The site on this Amphi-Trp domain-containing protein from Actinomycetota posed an awkward chemical problem. A helix crowded with acidic and basic side chains ran through a short loop into a strand, with small hydrophobic patches between the charges. A nanobody had to cover those patches without stranding polar groups away from water. All structures and changes in binding described here were computed, not measured.

Target sequence: MSEKLFEHESEESMSREQAAARLRDLADALERQNKVRVQSSETDVVVDVPDHVGYEYEIEVKQGGKSEIEVKIFWK

Starting nanobody: QVQLQESGGGLEQPGGSLRLSCATSGVDIDLLIVGWYRQAPGKQRELVATFSNVGRTKYADFVEGRFTISRDNAKNTVYLQMNGLRPEDTAVYYCHAAEFVLSRGSFYHYWGQGTQVTVSS

Predicted starting complex, target first:
């Protein structure tokens, strides 16, 4: 049975181009590093990311609701 | 908070060697992508070499196998071994570090103050 060891989430409103810049930085970090640091006022955690990961995406378009593009990078 | 301090620059003859050092503090070097840049008078700052924390190195084409970047994580120090020096290598060499922080969604960038390398013609 798996247990959740850590969770951090954040939400911001920004332009599409600003979001693209964030995604480019994340992609660069994943290519060049095997660790991801999460630092906030309540947390300072380093997460190891293994060499092999799963990659998923989903796009959902709603009339009158939230539409989204979701990308998941996951591992065991 | 993060500080980078270069040393090891100087005057050298063509074909000579220098070893640059960059002491890092204020963050664990394991979290950093480290590198060296250089800037000659009247030119833009340009990449010389980078070293990721997964051991991936990248060199500018002009290096032509003459320089080697390395790091000693126990000493929080980055090195650039420069062999086969040429007059066109004359520049100020800067240590650079980048730290990705997911909660920010971007890199913080840090620069040293630079160390002068001069190769006589």
């Amino acid at each position: 049975m798996s247990e959740k060891l850590f969770e951090h989430e954040s939400e911001e409103s920004m332009s599409r181009e600003q979001a693209a810049a964030r995604l480019r930085d994340l992609a660069d970090a994943l290519e060049r590093q095997n660790k991801v640091r999460v630092q906030s006022s309540e947390t300072d955690v380093v997460v190891d990311v293994p060499d092999h990961v799963g990659y998923e995406y989903e796009i959902e378009v709603k009339q009158g609701g939230k539409s989204e593009i979701e990308v998941k990078i996951f591992w065991k | 908070q993060v500080q980078l301090q270069e040393s090891g620059g100087g005057l050298e003859q063509p074909g000579g060697s220098l070893r640059l050092s960059c002491a890092t503090s204020g963050v664990d070097i394991d979290l950093l992508i480290v590198g060296w840049y250089r800037q000659a008078p009247g030119k833009q700052r340009e990449l010389v070499a980078t070293f990721s924390n997964v051991g991936r190195t990248k060199y500018a084409d002009f290096v032509e196998g003459r320089f080697t970047i390395s790091r000693d994580n126990a000493k929080n120090t980055v090195y650039l071994q420069m062999n086969g020096l040429r007059p066109e290598d004359t520049a100020v060499y800067y240590c650079h570090a980048a730290e990705f922080v997911l909660s920010r969604g971007s890199f913080y960038h840090y620069w040293g103050q630079g160390t002068q390398v001069t190769v006589s013609s």

Numbering runs sequentially along each chain, without an antibody scheme. At the start, the nanobody's CDR1 and CDR2 sat around the target's Arg32 to Lys35, while CDR3 spanned helix and strand. Every mutation was in the nanobody, and each candidate was built from and compared with the running best.

## Candidate 1: Asp30Trp

With Asp30Trp in CDR1, the nanobody was expected to be a weaker binder. The aspartate had only grazed the target's Lys35, and the mutant could not be placed reliably. Losing a negative charge near a lysine may have mattered, as may the bulk of the indole.

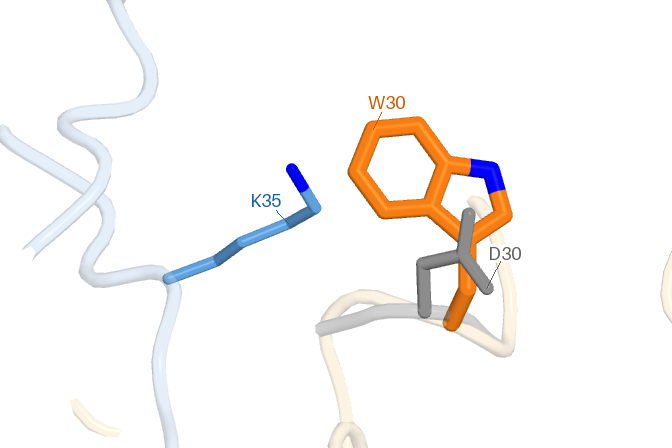
Asp30Trp beside the target's Lys35, with the old side chain gray, the new one orange and target residues blue. The close-ups each come from a single predicted structure, whose polar contacts are dashed; some don't hold up in repeat predictions, and the text doesn't count them.

## Candidate 2: Glu99Arg and Ser103Glu

Glu99Arg and Ser103Glu, both in CDR3, gave what was expected to be a much weaker binder. Glu99 had formed a salt bridge with the target's Arg37, while Ser103 had rested against the target's His8 and hydrogen-bonded to its Gln39 backbone. No convincing complex emerged. Setting arginine opposite arginine plausibly caused repulsion, but either mutation could have been responsible.

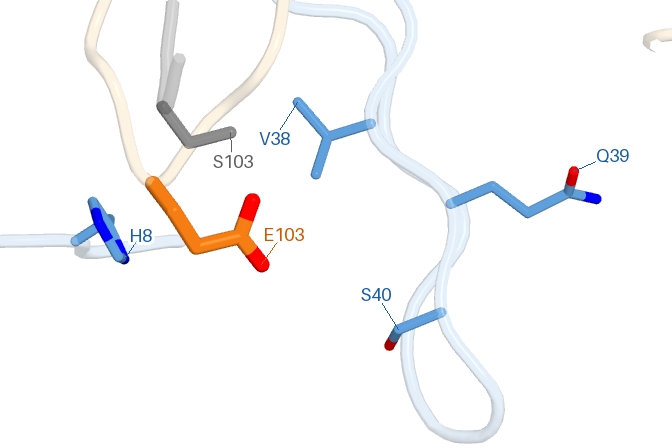
Ser103Glu with the target's His8, Val38, Gln39 and Ser40.

## Candidate 3: Ile33Leu

Ile33Leu in CDR1 was expected to make a stronger binder, and it became the running best. Both side chains lay against the target's Arg32 and Gln33. Elsewhere, the nanobody's Val101 gained contact with the target's Gln39, while its Leu31 and Ser52 lost hydrogen bonds to the target's Gln33 and Arg32, respectively. These contacts did not clearly explain the gain, though leucine, branching farther from the backbone, may have fitted better against the hydrocarbon stems of its partners.

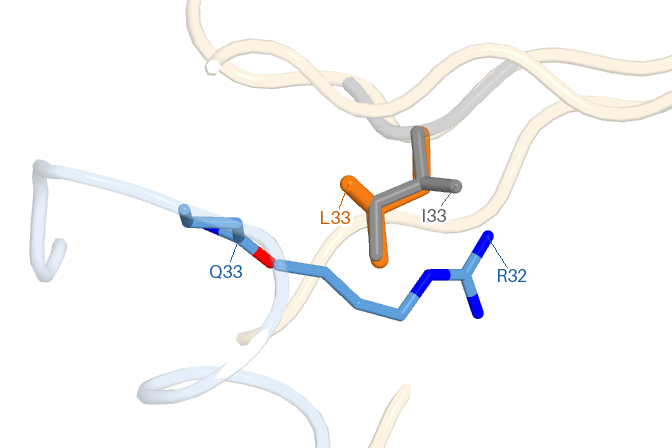
Ile33Leu next to the target's Arg32 and Gln33.

## Candidate 4: Gly105Arg

The candidate carrying Gly105Arg in CDR3 was expected to be a far weaker binder. Glycine had brushed the target's Arg22 and Asp25, and with arginine the binding position became uncertain. The loop may have needed glycine's small size or backbone freedom, and a positive charge near the target's Arg22 could have added to the cost.

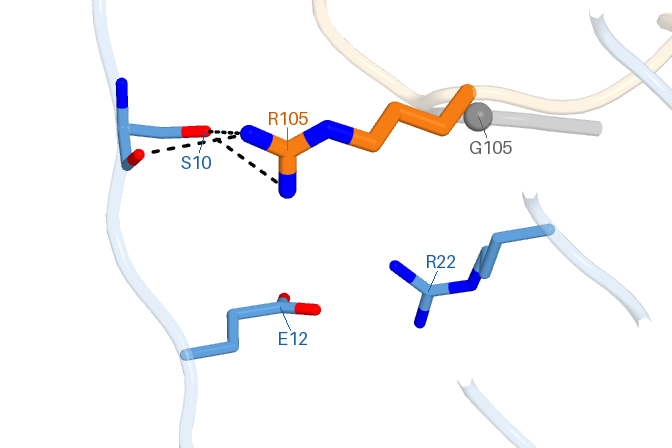
Gly105Arg with the target's Ser10, Glu12 and Arg22.

## Candidate 5: Val27Tyr and Leu102Gln

Combining Val27Tyr in CDR1 with Leu102Gln in CDR3 produced what was expected to be a much weaker binder. Val27 had scarcely reached the target's Arg37. Leu102 had covered the target's Val36 and Val38 and made a backbone-to-backbone hydrogen bond with its Arg37. The mutant had no dependable docking. A polar amide on two valines was the likelier culprit, although the pairing left that unsettled.

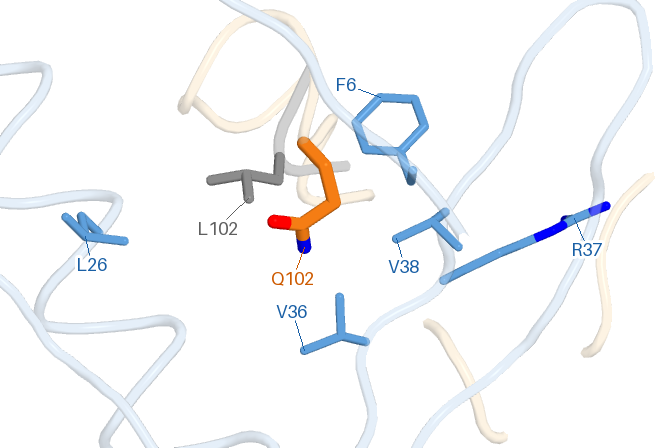
Leu102Gln among the target's Phe6, Leu26, Val36, Arg37 and Val38.

## Candidate 6: Phe100Ile

After Phe100Ile in CDR3, a far weaker binder was expected. The phenyl ring had lain across Asp25, Leu26 and Ala29 of the target helix, and no trustworthy arrangement was found with isoleucine. Hydrophobicity alone was apparently insufficient: a shorter, branched side chain probably could not cover the helix as a flat ring did.

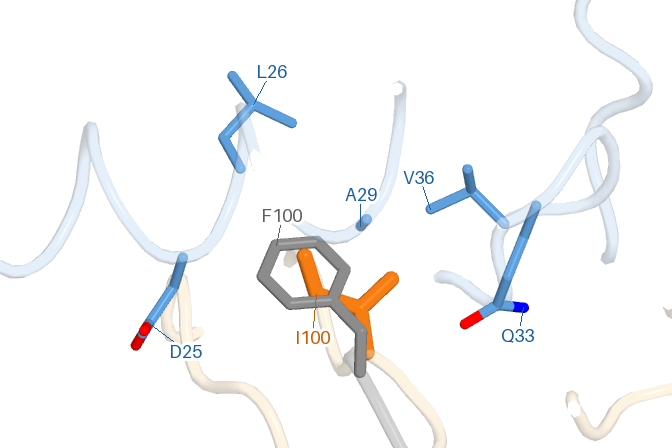
Phe100Ile with the target's Asp25, Leu26, Ala29, Gln33 and Val36.

## Candidate 7: Phe100Tyr

Phe100Tyr was expected to yield a stronger binder and joined Ile33Leu in the running best. Tyrosine kept the contacts with the target's Asp25, Leu26 and Ala29, consistent with a preference for an aromatic ring. The nanobody's Leu33 lost contact with the target's Gln33, and its Arg104 lost a backbone hydrogen bond to the target's Arg22. The hydroxyl may have suited the polar surroundings, but no new hydrogen bond accounted for the gain.

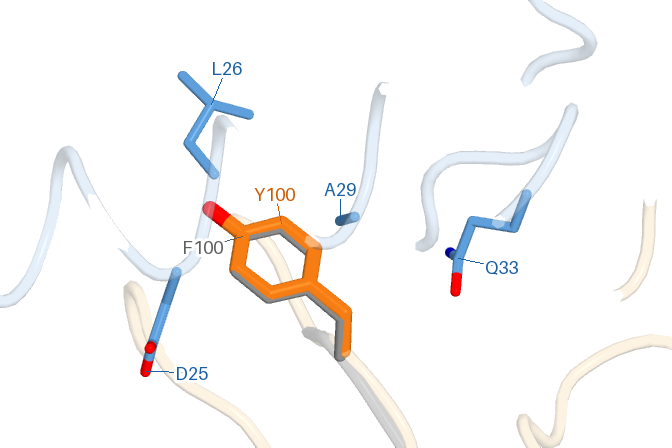
Phe100Tyr against the target's Asp25, Leu26, Ala29 and Gln33.

## Candidate 8: Leu102Asp

Leu102Asp on its own was expected to leave a much weaker binder. The leucine had packed against the target's Val36 and Val38 while pairing with the backbone of its Arg37, and the aspartate version could not be docked with confidence. Burying a carboxylate against valines costs hydration and returns little. Together with the earlier glutamine, this suggested that the position needed a nonpolar side chain.

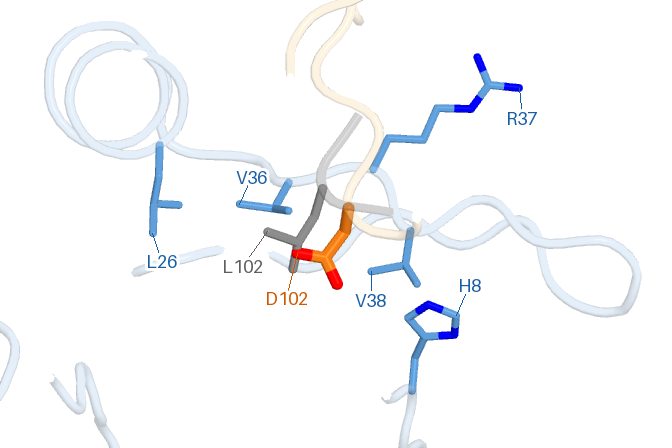
Leu102Asp among the target's His8, Leu26, Val36, Arg37 and Val38.

## Candidate 9: Val54Arg

A weaker binder was expected from Val54Arg in CDR2. Arginine retained valine's contacts with the target's Arg32, Gln33 and Asn34, and added a hydrogen bond to the target's Glu31 backbone and a salt bridge to its Asp51. Two CDR1 contacts with the target's Gln33 returned, but the nanobody's Asn53 lost a backbone hydrogen bond with the target's Arg32. The added interactions perhaps failed to repay the cost of immobilizing and partly dehydrating a long, charged side chain.

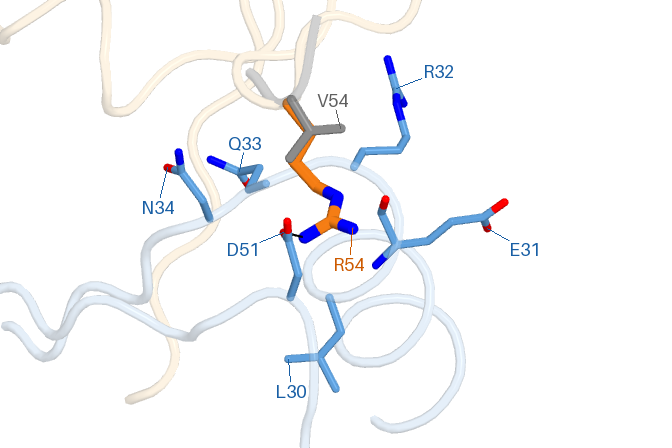
Val54Arg with the target's Glu31, Arg32, Gln33, Asn34 and Asp51.

## Candidate 10: Leu33His and Gly105Ala

Leu33His in CDR1 together with Gly105Ala in CDR3 was expected to give a far weaker binder. Leu33 had leaned on the target's Arg32, and Gly105 had sat at the fringe of its Arg22 and Asp25. The new complex was too uncertain to interpret. Histidine may have been a poor substitute for aliphatic packing, or even a methyl group may have disturbed the glycine's stretch of loop.

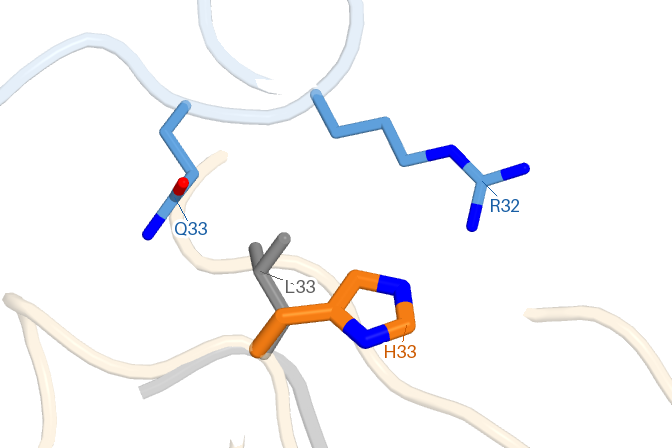
Leu33His beside the target's Arg32 and Gln33.

## Candidate 11: Glu99Gln and Ser103His

With Glu99Gln and Ser103His in CDR3, the nanobody was expected to be a much weaker binder. The original residues had supplied the salt bridge to the target's Arg37 and the hydrogen bond to its Gln39 backbone, and no reliable placement was found without them. Glutamine removed the charge while keeping the length, and histidine replaced a small hydroxyl with a ring. Either could have been costly.

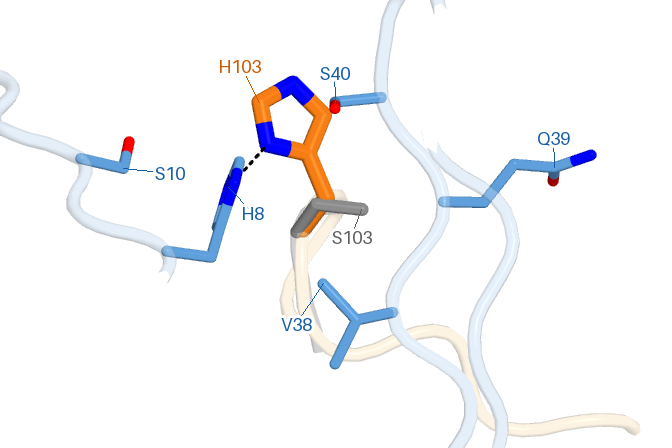
Ser103His with the target's His8, Ser10, Val38, Gln39 and Ser40.

## Candidate 12: Asn53Met and Val101Thr

Asn53Met in CDR2 and Val101Thr in CDR3 made what was expected to be a far weaker binder. Methionine preserved asparagine's backbone hydrogen bond with the target's Arg32 and its packing on the target's Gln33. Threonine touched the target's Arg37, whereas valine had touched its Gln39. The nanobody's Leu31 lost the target's Lys35, but its Leu33 regained the target's Gln33, and CDR3 regained backbone hydrogen bonds to the helix. These shifts did not explain so large a drop.

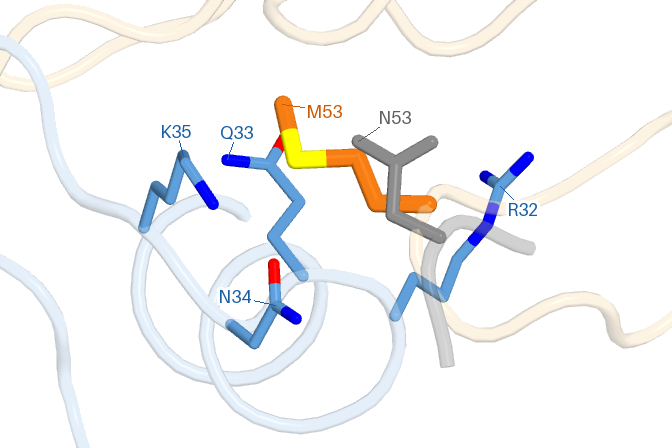
Asn53Met with the target's Arg32, Gln33, Asn34 and Lys35.

## Candidate 13: Asp30Gly and Leu33Phe

The CDR1 pair Asp30Gly and Leu33Phe was expected to result in a weaker binder. Glycine, like aspartate, only skimmed the target's Lys35, and phenylalanine, like leucine, rested on its Arg32. The unchanged contacts offered no explanation. Both replacements of Asp30 had removed its charge, which might have mattered, but a poorly fitting ring at position 33 was also possible.

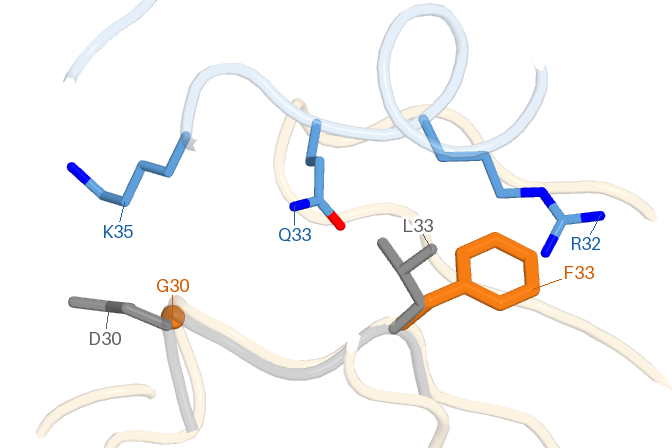
Asp30Gly and Leu33Phe near the target's Arg32, Gln33 and Lys35.

## Candidate 14: Val101Leu and Tyr108Thr

For Val101Leu with Tyr108Thr, both in CDR3, a stronger binder was expected, and both entered the running best. Leucine reached the target's Arg37 as well as the Gln39 that valine had touched. Neither residue at position 108 contacted the target consistently. The nanobody's Leu33 and Ser103 gained packing on the target's Gln33 and Val38, respectively, and its Phe107 regained a backbone hydrogen bond to the target's Asp25, while its Asn53 lost one to the target's Arg32. Wider coverage of the strand was a plausible cause, though threonine could have helped by reshaping the loop.

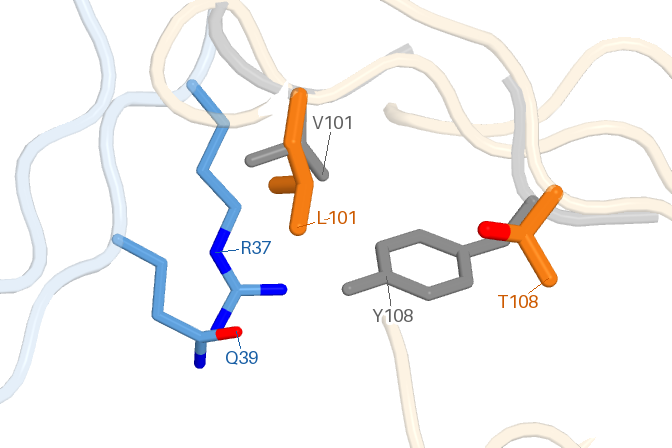
Val101Leu and Tyr108Thr, shown with the target's Arg37 and Gln39.

## Candidate 15: Arg56Ser

Arg56Ser in CDR2 was expected to make a weaker binder. Arginine had formed a salt bridge with the target's Glu31 in the starting design but by now only grazed it, and serine made no lasting contact. The nanobody's Thr50 and Asn53 gained hydrogen bonds with the target's Arg32, and its Ser103 moved from the target's Val38 to His8. Even a loosely placed positive charge may have been useful near that glutamate.

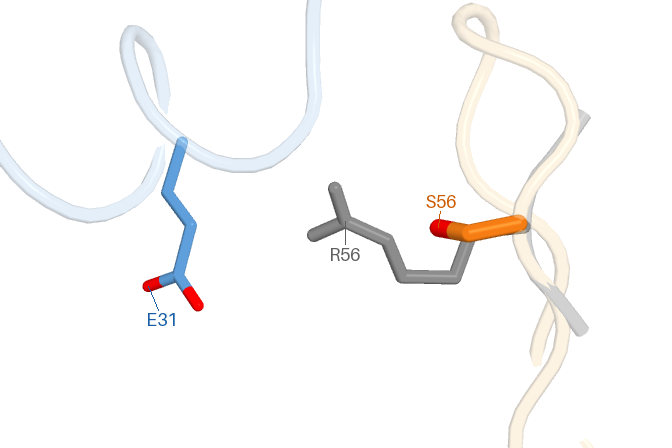
Arg56Ser near the target's Glu31.

## Candidate 16: Glu99Asp

With Glu99Asp in CDR3, a much weaker binder was expected. Aspartate kept the salt bridge to the target's Arg37, and the only contact lost was between the nanobody's Leu31 and the target's Lys35. That hardly explained the size of the effect, but a side chain one methylene shorter may have had to strain the loop to reach its partner.

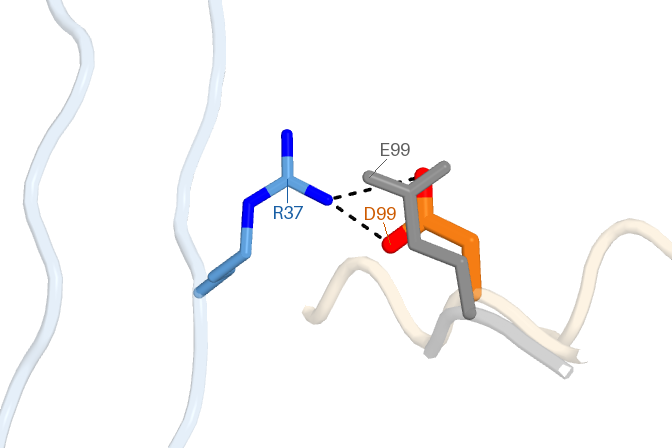
Glu99Asp opposite the target's Arg37.

## The resulting design

Candidate 14 was the overall best, carrying Ile33Leu, Phe100Tyr, Val101Leu and Tyr108Thr. It was expected to be a much stronger binder than the starting nanobody, with moderate confidence in its modelled interface.

Final nanobody: QVQLQESGGGLEQPGGSLRLSCATSGVDIDLLLVGWYRQAPGKQRELVATFSNVGRTKYADFVEGRFTISRDNAKNTVYLQMNGLRPEDTAVYYCHAAEYLLSRGSFTHYWGQGTQVTVSS

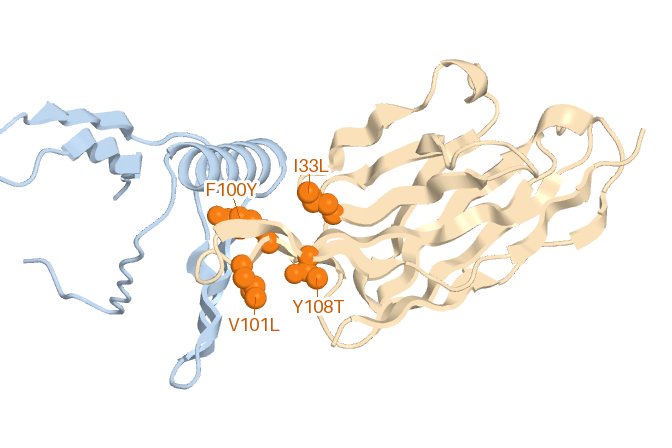
The final complex, with the target pale blue, the nanobody pale orange and the side chains that differ from the start as orange spheres.

## What the predictions favored

CDR3 carried much of the interface. The predictions favored an aromatic ring at nanobody position 100, preferably tyrosine, over the target's Asp25, Leu26 and Ala29, with the nanobody's Phe107 also on the helix. Along the strand they favored full-length glutamate at 99 facing the target's Arg37 and hydrophobic leucine at 102 against its Val38. Leucine at 101 and serine at 103 were supported only by paired mutations.

Around the target's Glu31 to Asn34, the preferred nanobody residues were leucine at 33, compact valine at 54 and arginine at 56. The predictions argued for keeping the nanobody's Asp30 and Gly105 despite their marginal contacts, and against polar groups at 102, losing the ring at 100 or shortening the acid at 99. An extra salt bridge alone was no assurance of stronger predicted binding.